# Designing a nanobody against a LysR family transcriptional regulator

The target is a LysR family transcriptional regulator from Rhodocyclales, possibly just one domain of it.

Target sequence: MPYDLVDLKLLAAIAQHGTLKEAAAQNCLASSSASQRLNKLESALGVALFVRHRRGLELTSAGKVALHHAGIVLNTISQIEDEISPYTGTDYGH

Starting nanobody, numbered sequentially along the chain: QVQLVESGGGLVQAGGSLRLSCAASGFTFYIPAIYWYRQAPGKEREWVAAIEGGRGRTEYADSVKGRFTISRDNAKNTVYLQMNSLKPEDTAVYYCYVKWRGDYWGQGTQVTVSA

Backbone model:
Amino acid sequence: MPYDLVDLKLLAAIAQHGTLKEAAAQNCLASSSASQRLNKLESALGVALFVRHRRGLELTSAGKVALHHAGIVLNTISQIEDEISPYTGTDYGH
Amino acid sequence: QVQLVESGGGLVQAGGSLRLSCAASGFTFYIPAIYWYRQAPGKEREWVAAIEGGRGRTEYADSVKGRFTISRDNAKNTVYLQMNSLKPEDTAVYYCYVKWRGDYWGQGTQVTVSA
């Protein structure tokens, strides 16, 4: 797999904030590292996900598709902690 | 363009219930957190409830815990606020809010709770 969950979180954060700097900060990445990850993600997918705009980065049509699926993946991953929570501290009692 | 439209407000007696709706468009609905705020006459706008994107984890102000429930319907791009056991102090204009490359508020819906 040529990209990872950090790349998907970054994609979502750029879509929400509109700037690489804010998205990098949200994900605890240096701006240069975030730029490199976005470039690698777009290269791996063979398509630009964002274009430069006056107000920052805007999603392309492909970017909207990628964001939709990234959101589904991230939501599914986040359920692990929620669904395991009832078992913490109680699994040892059975 | 981000747009939020609240509905479902009205007049209700104390102890009653209302469900507010916030129809959202112009952004990827399930990515950001979506919030309910309220503003009573002569008071500052105050946070009421939030629902996170992704996981849908919910949070509530202490004044409404156990009485209000926030939820979302991803198919309809709509967030709900179920308000039970309403009190006169819940009287306010209720707003939904999202941060999506800026701050966006709905127009508000009036909730009036009579004694």
């Amino acid at each position: 797999m040529p990209y990872d969950l950090v790349d998907l979180k970054l994609l979502a954060a750029i879509a929400q904030h509109g700037t690489l700097k804010e998205a990098a900060a949200q994900n605890c990445l240096a701006s240069s590292s975030a730029s490199q990850r976005l470039n690698k993600l777009e290269s791996a997918l063979g398509v630009a996900l964002f274009v430069r705009h006056r107000r920052g980065l805007e999603l392309t049509s492909a970017g909207k598709v990628a964001l939709h699926h990234a959101g589904i993946v991230l939501n599914t991953i986040s359920q692990i902690e929620d669904e395991i929570s009832p078992y913490t501290g109680t699994d040892y009692g059975h | 363009q981000v747009q939020l439209v609240e509905s479902g407000g009205g007049l209700v007696q104390a102890g009653g219930s209302l469900r507010l709706s916030c129809a959202a468009s112009g952004f990827t609905f399930y990515i950001p957190a979506i919030y309910w705020y309220r503003q009573a006459p002569g008071k500052e706008r105050e946070w009421v409830a939030a629902i996170e994107g992704g996981r849908g984890r919910t949070e509530y102000a202490d004044s409404v815990k156990g009485r209000f429930t926030i939820s979302r319907d991803n198919a309809k791009n709509t967030v709900y606020l179920q308000m039970n056991s309403l009190k006169p102090e819940d009287t306010a204009v209720y707003y939904c809010y999202v941060k999506w490359r800026g701050d966006y508020w709905g127009q508000g819906t009036q909730v009036t709770v009579s004694a």

All structures and outcomes here are computed predictions, and none has been checked by experiment.

## Step 1

What follows from changing the binder's tyrosine 30 to asparagine, proline 32 to alanine, glycine 53 to proline and glycine 56 to asparagine?

The swaps are predicted to improve binding, and this becomes the running best. The starting nanobody has no reliable pose, but now Asn30 in CDR1 rests on the target's Gly71 and hydrogen-bonds to the His68 backbone, while its own backbone bonds to Asn75. In CDR2, Asn56 hydrogen-bonds to the target's Asp82. Ala32 and Pro53 only graze the target's Gln16 and Asn75, respectively. The asparagines look useful, though no swap can be credited alone.

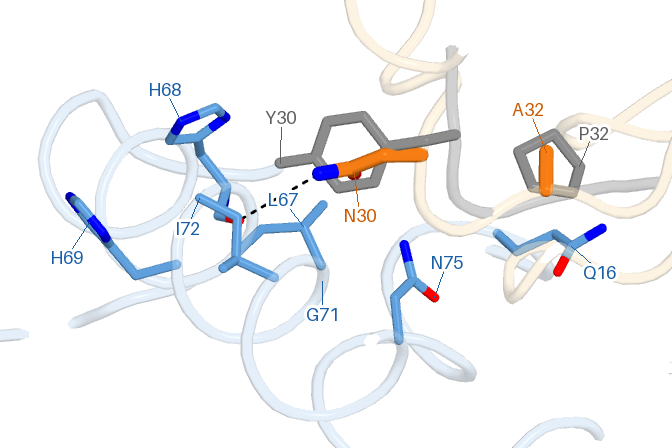
Tyrosine 30 to asparagine and proline 32 to alanine near the target's Gln16, His68, Gly71 and Asn75, with old side chains gray, new ones orange and target residues blue. Throughout, dashed lines are the polar contacts of just the one model drawn; the description keeps to bonds found in a majority of the models.

## Step 2

How does the binder fare with alanine 33 to leucine and glycine 54 to threonine?

The calculation strongly disfavors the pair, and the running best stays. Ala33 has no lasting target contact, and Gly54 just brushes the target's Asn75 and Ser78. The variant cannot be placed reliably, perhaps because added bulk distorts the loops.

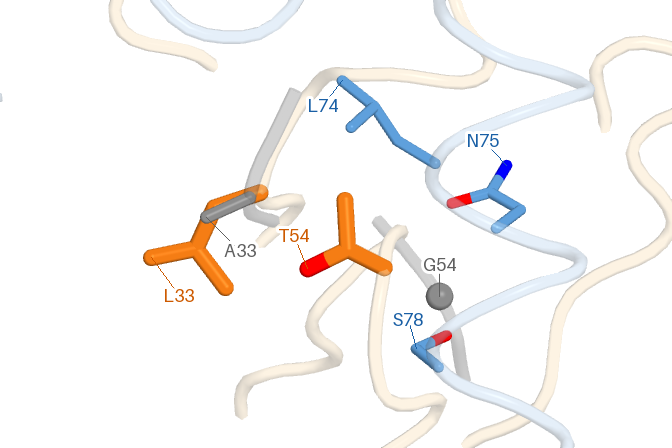
Glycine 54 to threonine and alanine 33 to leucine, with the target's Leu74, Asn75 and Ser78.

## Step 3

In CDR3, what comes of tryptophan 100 to leucine and arginine 101 to tyrosine?

Binding is predicted to diminish sharply, so both are dropped. Trp100 lies against the target's Ala15 and Gln16. Arg101 hydrogen-bonds to the target's backbone at Ala15, Gln16 and Leu57 and forms a salt bridge with Glu58. No dependable pose remains, possibly because leucine covers less surface and tyrosine cannot reproduce those bonds.

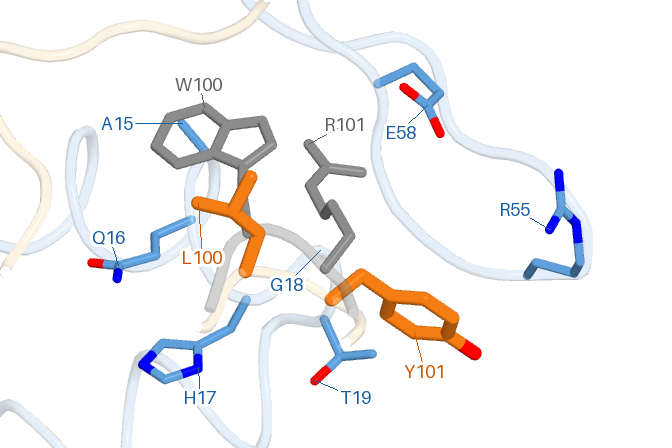
Arginine 101 to tyrosine and tryptophan 100 to leucine, overlaid on the earlier pose by the target's Ala15, Gln16 and Glu58.

## Step 4

What does isoleucine 31 to arginine do in CDR1?

This swap is predicted to be very damaging and is discarded. Ile31 nestles against the target's Ala12 and Leu67, whereas the arginine variant finds no clear pose. A long, charged side chain probably suits this nonpolar patch poorly.

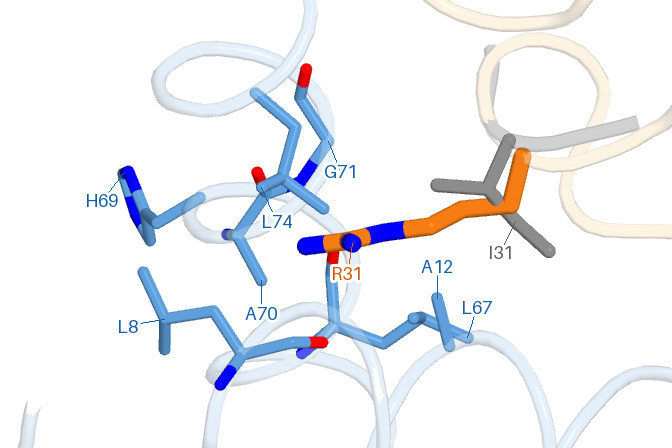
Isoleucine 31 to arginine, overlaid on the earlier pose near the target's Ala12 and Leu67.

## Step 5

And isoleucine 31 to aspartate?

It is predicted to destabilize the complex severely and is set aside. The pose again becomes uncertain. Since both charges fail, the likely problem is burying a polar group against the target's Ala12 and Leu67.

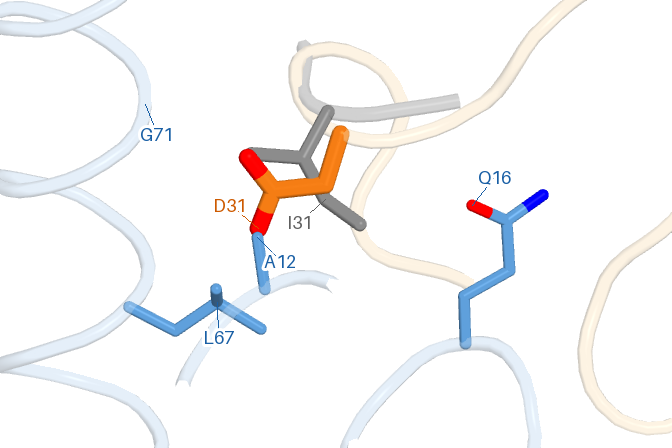
Isoleucine 31 to aspartate, overlaid on the earlier pose near the target's Ala12, Gln16 and Leu67.

## Step 6

What happens with isoleucine 31 to valine and arginine 55 to glycine?

The calculation favors this pair, making it the running best. Val31 stays nonpolar and keeps the contact with the target's Leu67, though not Ala12. In CDR2, Gly55 gives up arginine's faint touch on the target's Gln79. With nothing gained at either position, these contacts do not explain the result.

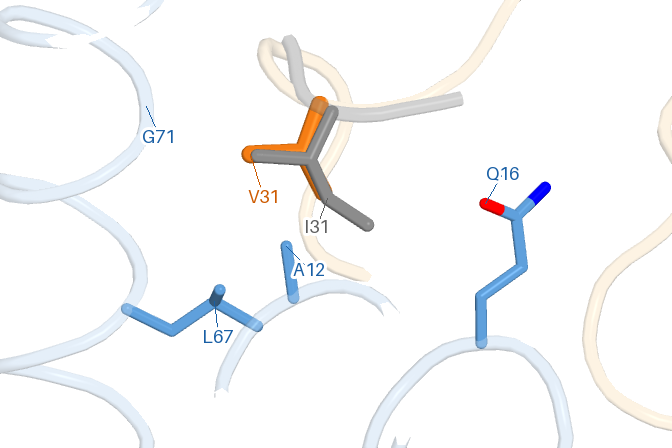
Isoleucine 31 to valine, with the target's Ala12, Gln16 and Leu67.

## Step 7

What is the effect of asparagine 30 to tyrosine, valine 31 to methionine, asparagine 56 to glycine and arginine 101 to valine?

Together they are predicted to impair binding greatly, and none is kept. The swaps remove side chains that hydrogen-bond to the target's His68, Asp82, Ala15 and Leu57, and lengthen the one touching Leu67. Any of these changes could explain why no convincing pose emerges.

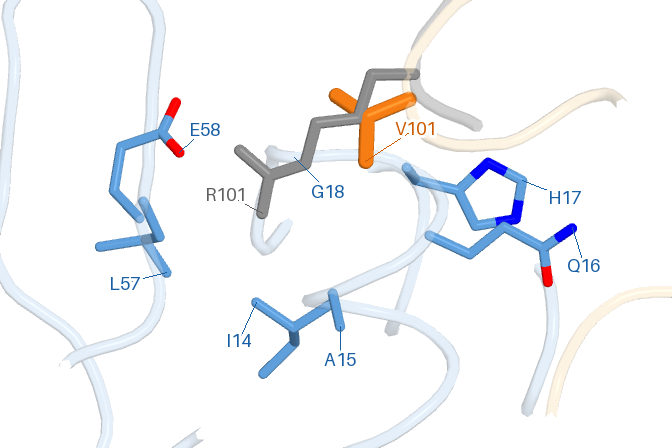
Arginine 101 to valine, overlaid on the earlier pose by the target's Ala15, Gln16, Leu57 and Glu58.

## Step 8

Where do threonine 28 to valine and arginine 101 to glutamine lead?

They are predicted to boost binding and join the running best. In CDR1, Val28 replaces a hydroxyl with a methyl and touches the target's His68 as well as Leu67. Gln101 loses the salt bridge to the target's Glu58 but keeps the bonds to the Ala15, Gln16 and Leu57 backbone, so its charge appears dispensable. The binder also gains hydrogen bonds from Asn30 to the target's His68 and from the Val31 backbone to the target's Gln16. Either swap could be responsible.

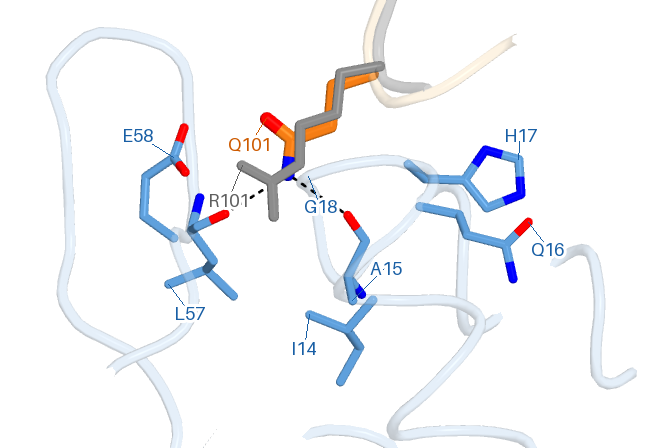
Arginine 101 to glutamine, with the target's Ala15, Gln16, His17, Gly18, Leu57 and Glu58.

## Step 9

What about asparagine 30 to tyrosine with arginine 57 to serine?

This pair is heavily disfavored by the calculation and is dropped. Asn30 hydrogen-bonds twice to the target's His68, and Arg57 in CDR2 forms a salt bridge with the target's Asp82. The variant has no trustworthy pose. Tyrosine may crowd the helix at the target's Gly71, while serine cannot supply the charge.

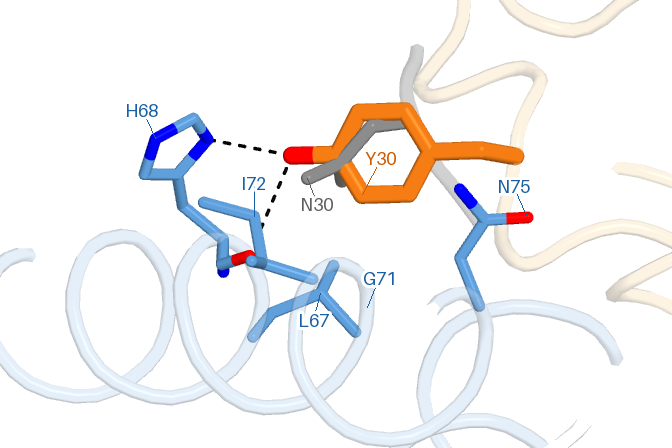
Asparagine 30 to tyrosine, with the target's His68, Gly71 and Asn75.

## Step 10

How do valine 28 to glutamate, valine 31 to arginine, glycine 54 to tyrosine and tryptophan 100 to isoleucine play out?

The set is predicted to be highly damaging, leaving the running best unchanged. Both valines touch the target's Leu67, Gly54 skims Asn75, and Trp100 covers Ala15 and Gln16. The variant settles into no clear pose. Arginine at 31 could suffice to explain this, given step 4.

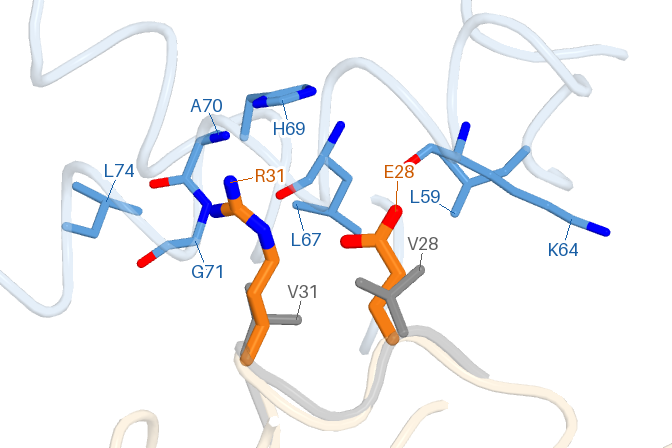
Valine 31 to arginine and valine 28 to glutamate, overlaid on the earlier pose near the target's Lys64, Leu67 and Gly71.

## Step 11

Does glutamate 52 to serine, in CDR2, make a difference?

The swap is predicted to be advantageous and is carried forward. Neither residue touches the target consistently, so direct contacts offer no explanation. Removing a negative charge might help a loop that faces the target's acidic Glu81 and Asp82.

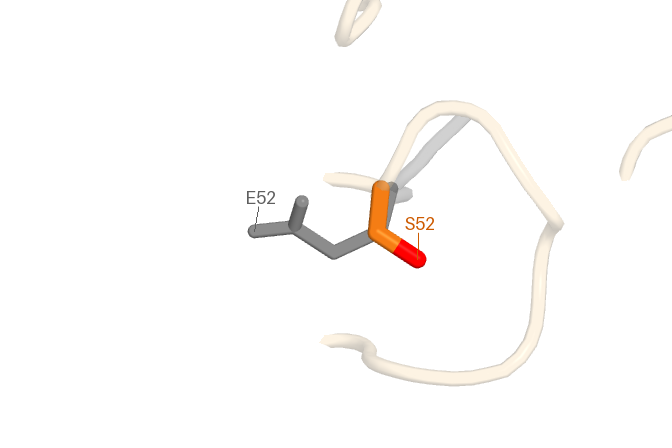
Glutamate 52 to serine, with no target residue near enough to draw.

## Step 12

What results from valine 28 to isoleucine and asparagine 56 to arginine?

Predicted binding diminishes markedly, and neither swap is retained. Ile28 keeps valine's contacts with the target's Lys64 and Leu67 but loses His68. Arg56 trades hydrogen bonds to the target's Ser78 and Asp82 for salt bridges to Asp82 and Glu83 and contact with Gln79. The binder's Gln101 also loses its bond to the target's Leu57. The larger side chains may shift the binder, at a cost the salt bridges do not repay.

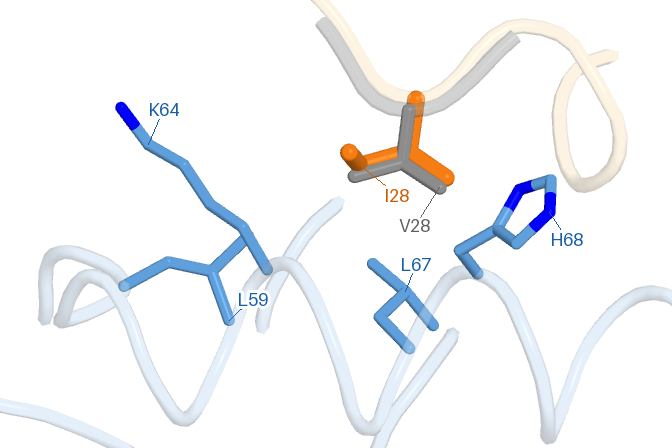
Valine 28 to isoleucine, with the target's Lys64, Leu67 and His68.

## Step 13

How does the design respond to glycine 54 to histidine and glutamine 101 to tyrosine?

These swaps are predicted to destabilize the complex greatly and are left behind. Gly54 now makes a backbone hydrogen bond to the target's Asn75, and Gln101 fits against His17 and Gly18 amid its own hydrogen bonds. A ring may be too bulky at either site, as the pose is no longer well defined.

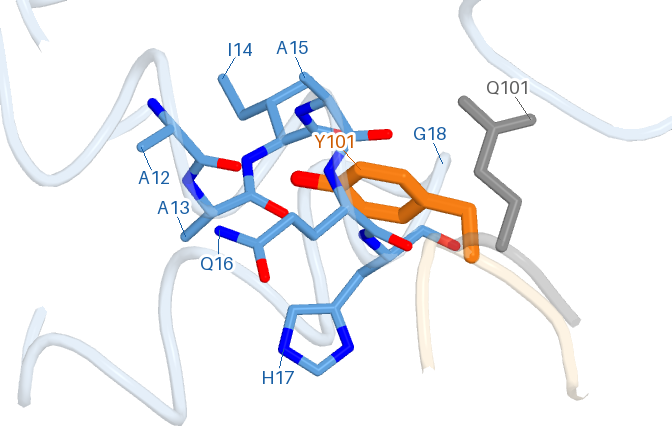
Glutamine 101 to tyrosine, overlaid on the earlier pose by the target's Ala15, Gln16, His17 and Gly18.

## Step 14

What does valine 28 to leucine do alone?

It is predicted to impair binding severely, so valine stays. Val28 sits against the target's Lys64, Leu67 and His68, but leucine yields no reliable pose. Both are nonpolar, which suggests that size and branching matter here.

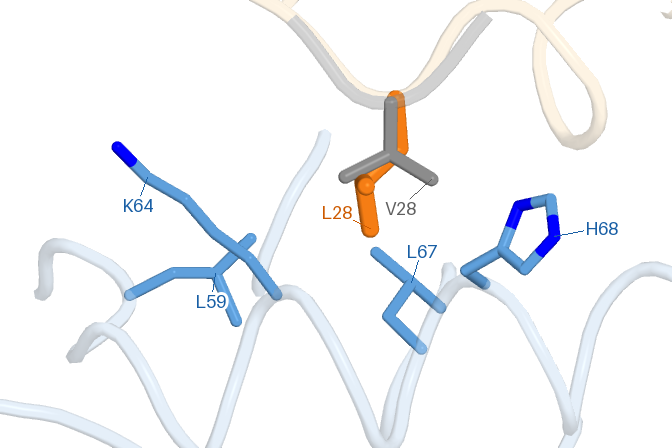
Valine 28 to leucine, overlaid on the earlier pose near the target's Lys64, Leu67 and His68.

## Step 15

What is the outcome of valine 31 to glutamine?

The calculation strongly disfavors it, and it is discarded. Val31 touches the target's Leu67 and bonds through its backbone to Gln16, while the variant cannot be placed with confidence. Even an uncharged polar group seems unwelcome here.

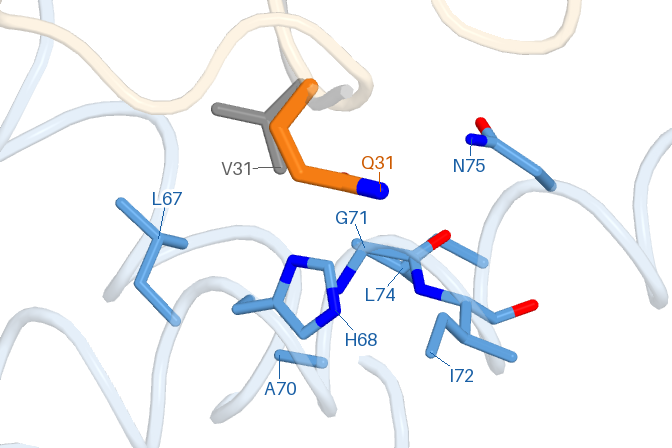
Valine 31 to glutamine, overlaid on the earlier pose near the target's Leu67, Gly71 and Leu74.

## Step 16

What changes with isoleucine 34 to methionine in CDR1?

The swap is predicted to be tolerated, with little difference either way, and the running best keeps isoleucine. Neither side chain has a persistent target contact, which fits a neutral result.

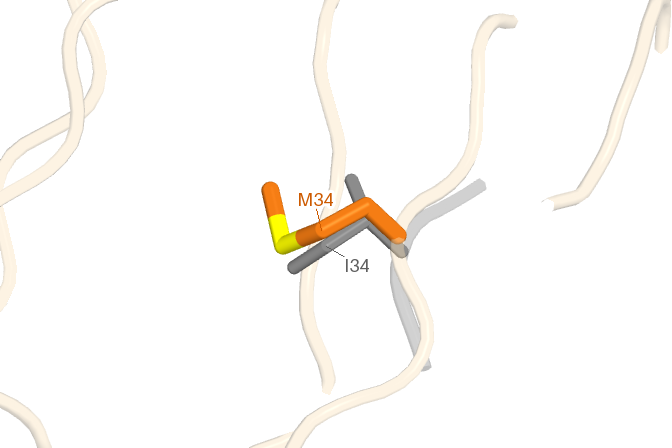
Isoleucine 34 to methionine, with no target residue near enough to draw.

## Step 17

What comes of asparagine 30 to valine, asparagine 56 to serine, threonine 58 to serine and glutamate 59 to aspartate?

The combination is predicted to diminish binding substantially and is not adopted. Val30 still rests on the target's Gly71 and keeps the backbone bond to Asn75, but loses both hydrogen bonds to His68. Ser56 bonds to the target's Asp82 but no longer to Ser78. Binder positions 58 and 59 stay out of steady contact, so the lost bonds are the likeliest cause.

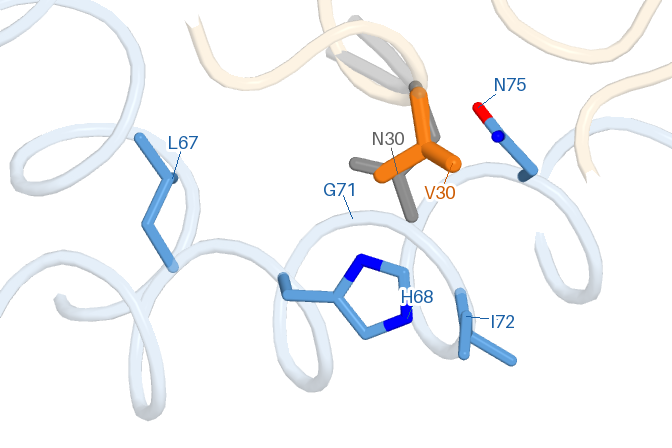
Asparagine 30 to valine, with the target's His68, Gly71 and Asn75.

## What this target wants from a binder

The best design overall comes from step 11 and carries the swaps of steps 1, 6, 8 and 11. It has a confidently modelled interface and is predicted to bind far better than the start.

Final sequence: QVQLVESGGGLVQAGGSLRLSCAASGFVFNVAAIYWYRQAPGKEREWVAAISPGGNRTEYADSVKGRFTISRDNAKNTVYLQMNSLKPEDTAVYYCYVKWQGDYWGQGTQVTVSA

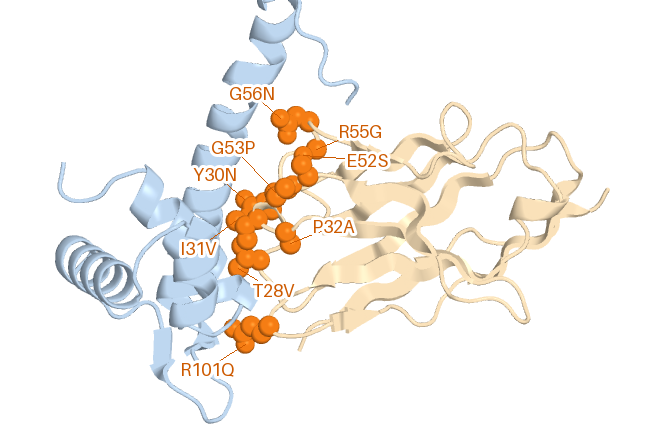
The whole final complex, with the target pale blue, the binder pale orange and side chains that differ from the start as orange spheres.

In CDR1, the predictions favor compact nonpolar side chains around the target's Leu67, with valine at binder positions 28 and 31. Between them, Asn30 supplies a small amide that bonds to the target's His68.

In CDR2, they favor Gly54 close to the target's Asn75, Asn56 bonding to Ser78 and Asp82, and a positive Arg57 pairing with Glu81 and Asp82. Serine is preferred to glutamate at binder position 52.

In CDR3, they favor the broad ring of Trp100 on the target's Ala15 and Gln16, and a flexible hydrogen-bond donor such as Gln101 reaching the backbone of Ala15 and Leu57.

The clearest things to avoid, each disfavored as a single swap, are charged or polar side chains at binder position 31 and leucine at 28. The predictions also weigh against bulk at 30 and 54, arginine at 56, tyrosine at 101 and the loss of Arg57 or Trp100, though these appear only alongside other swaps.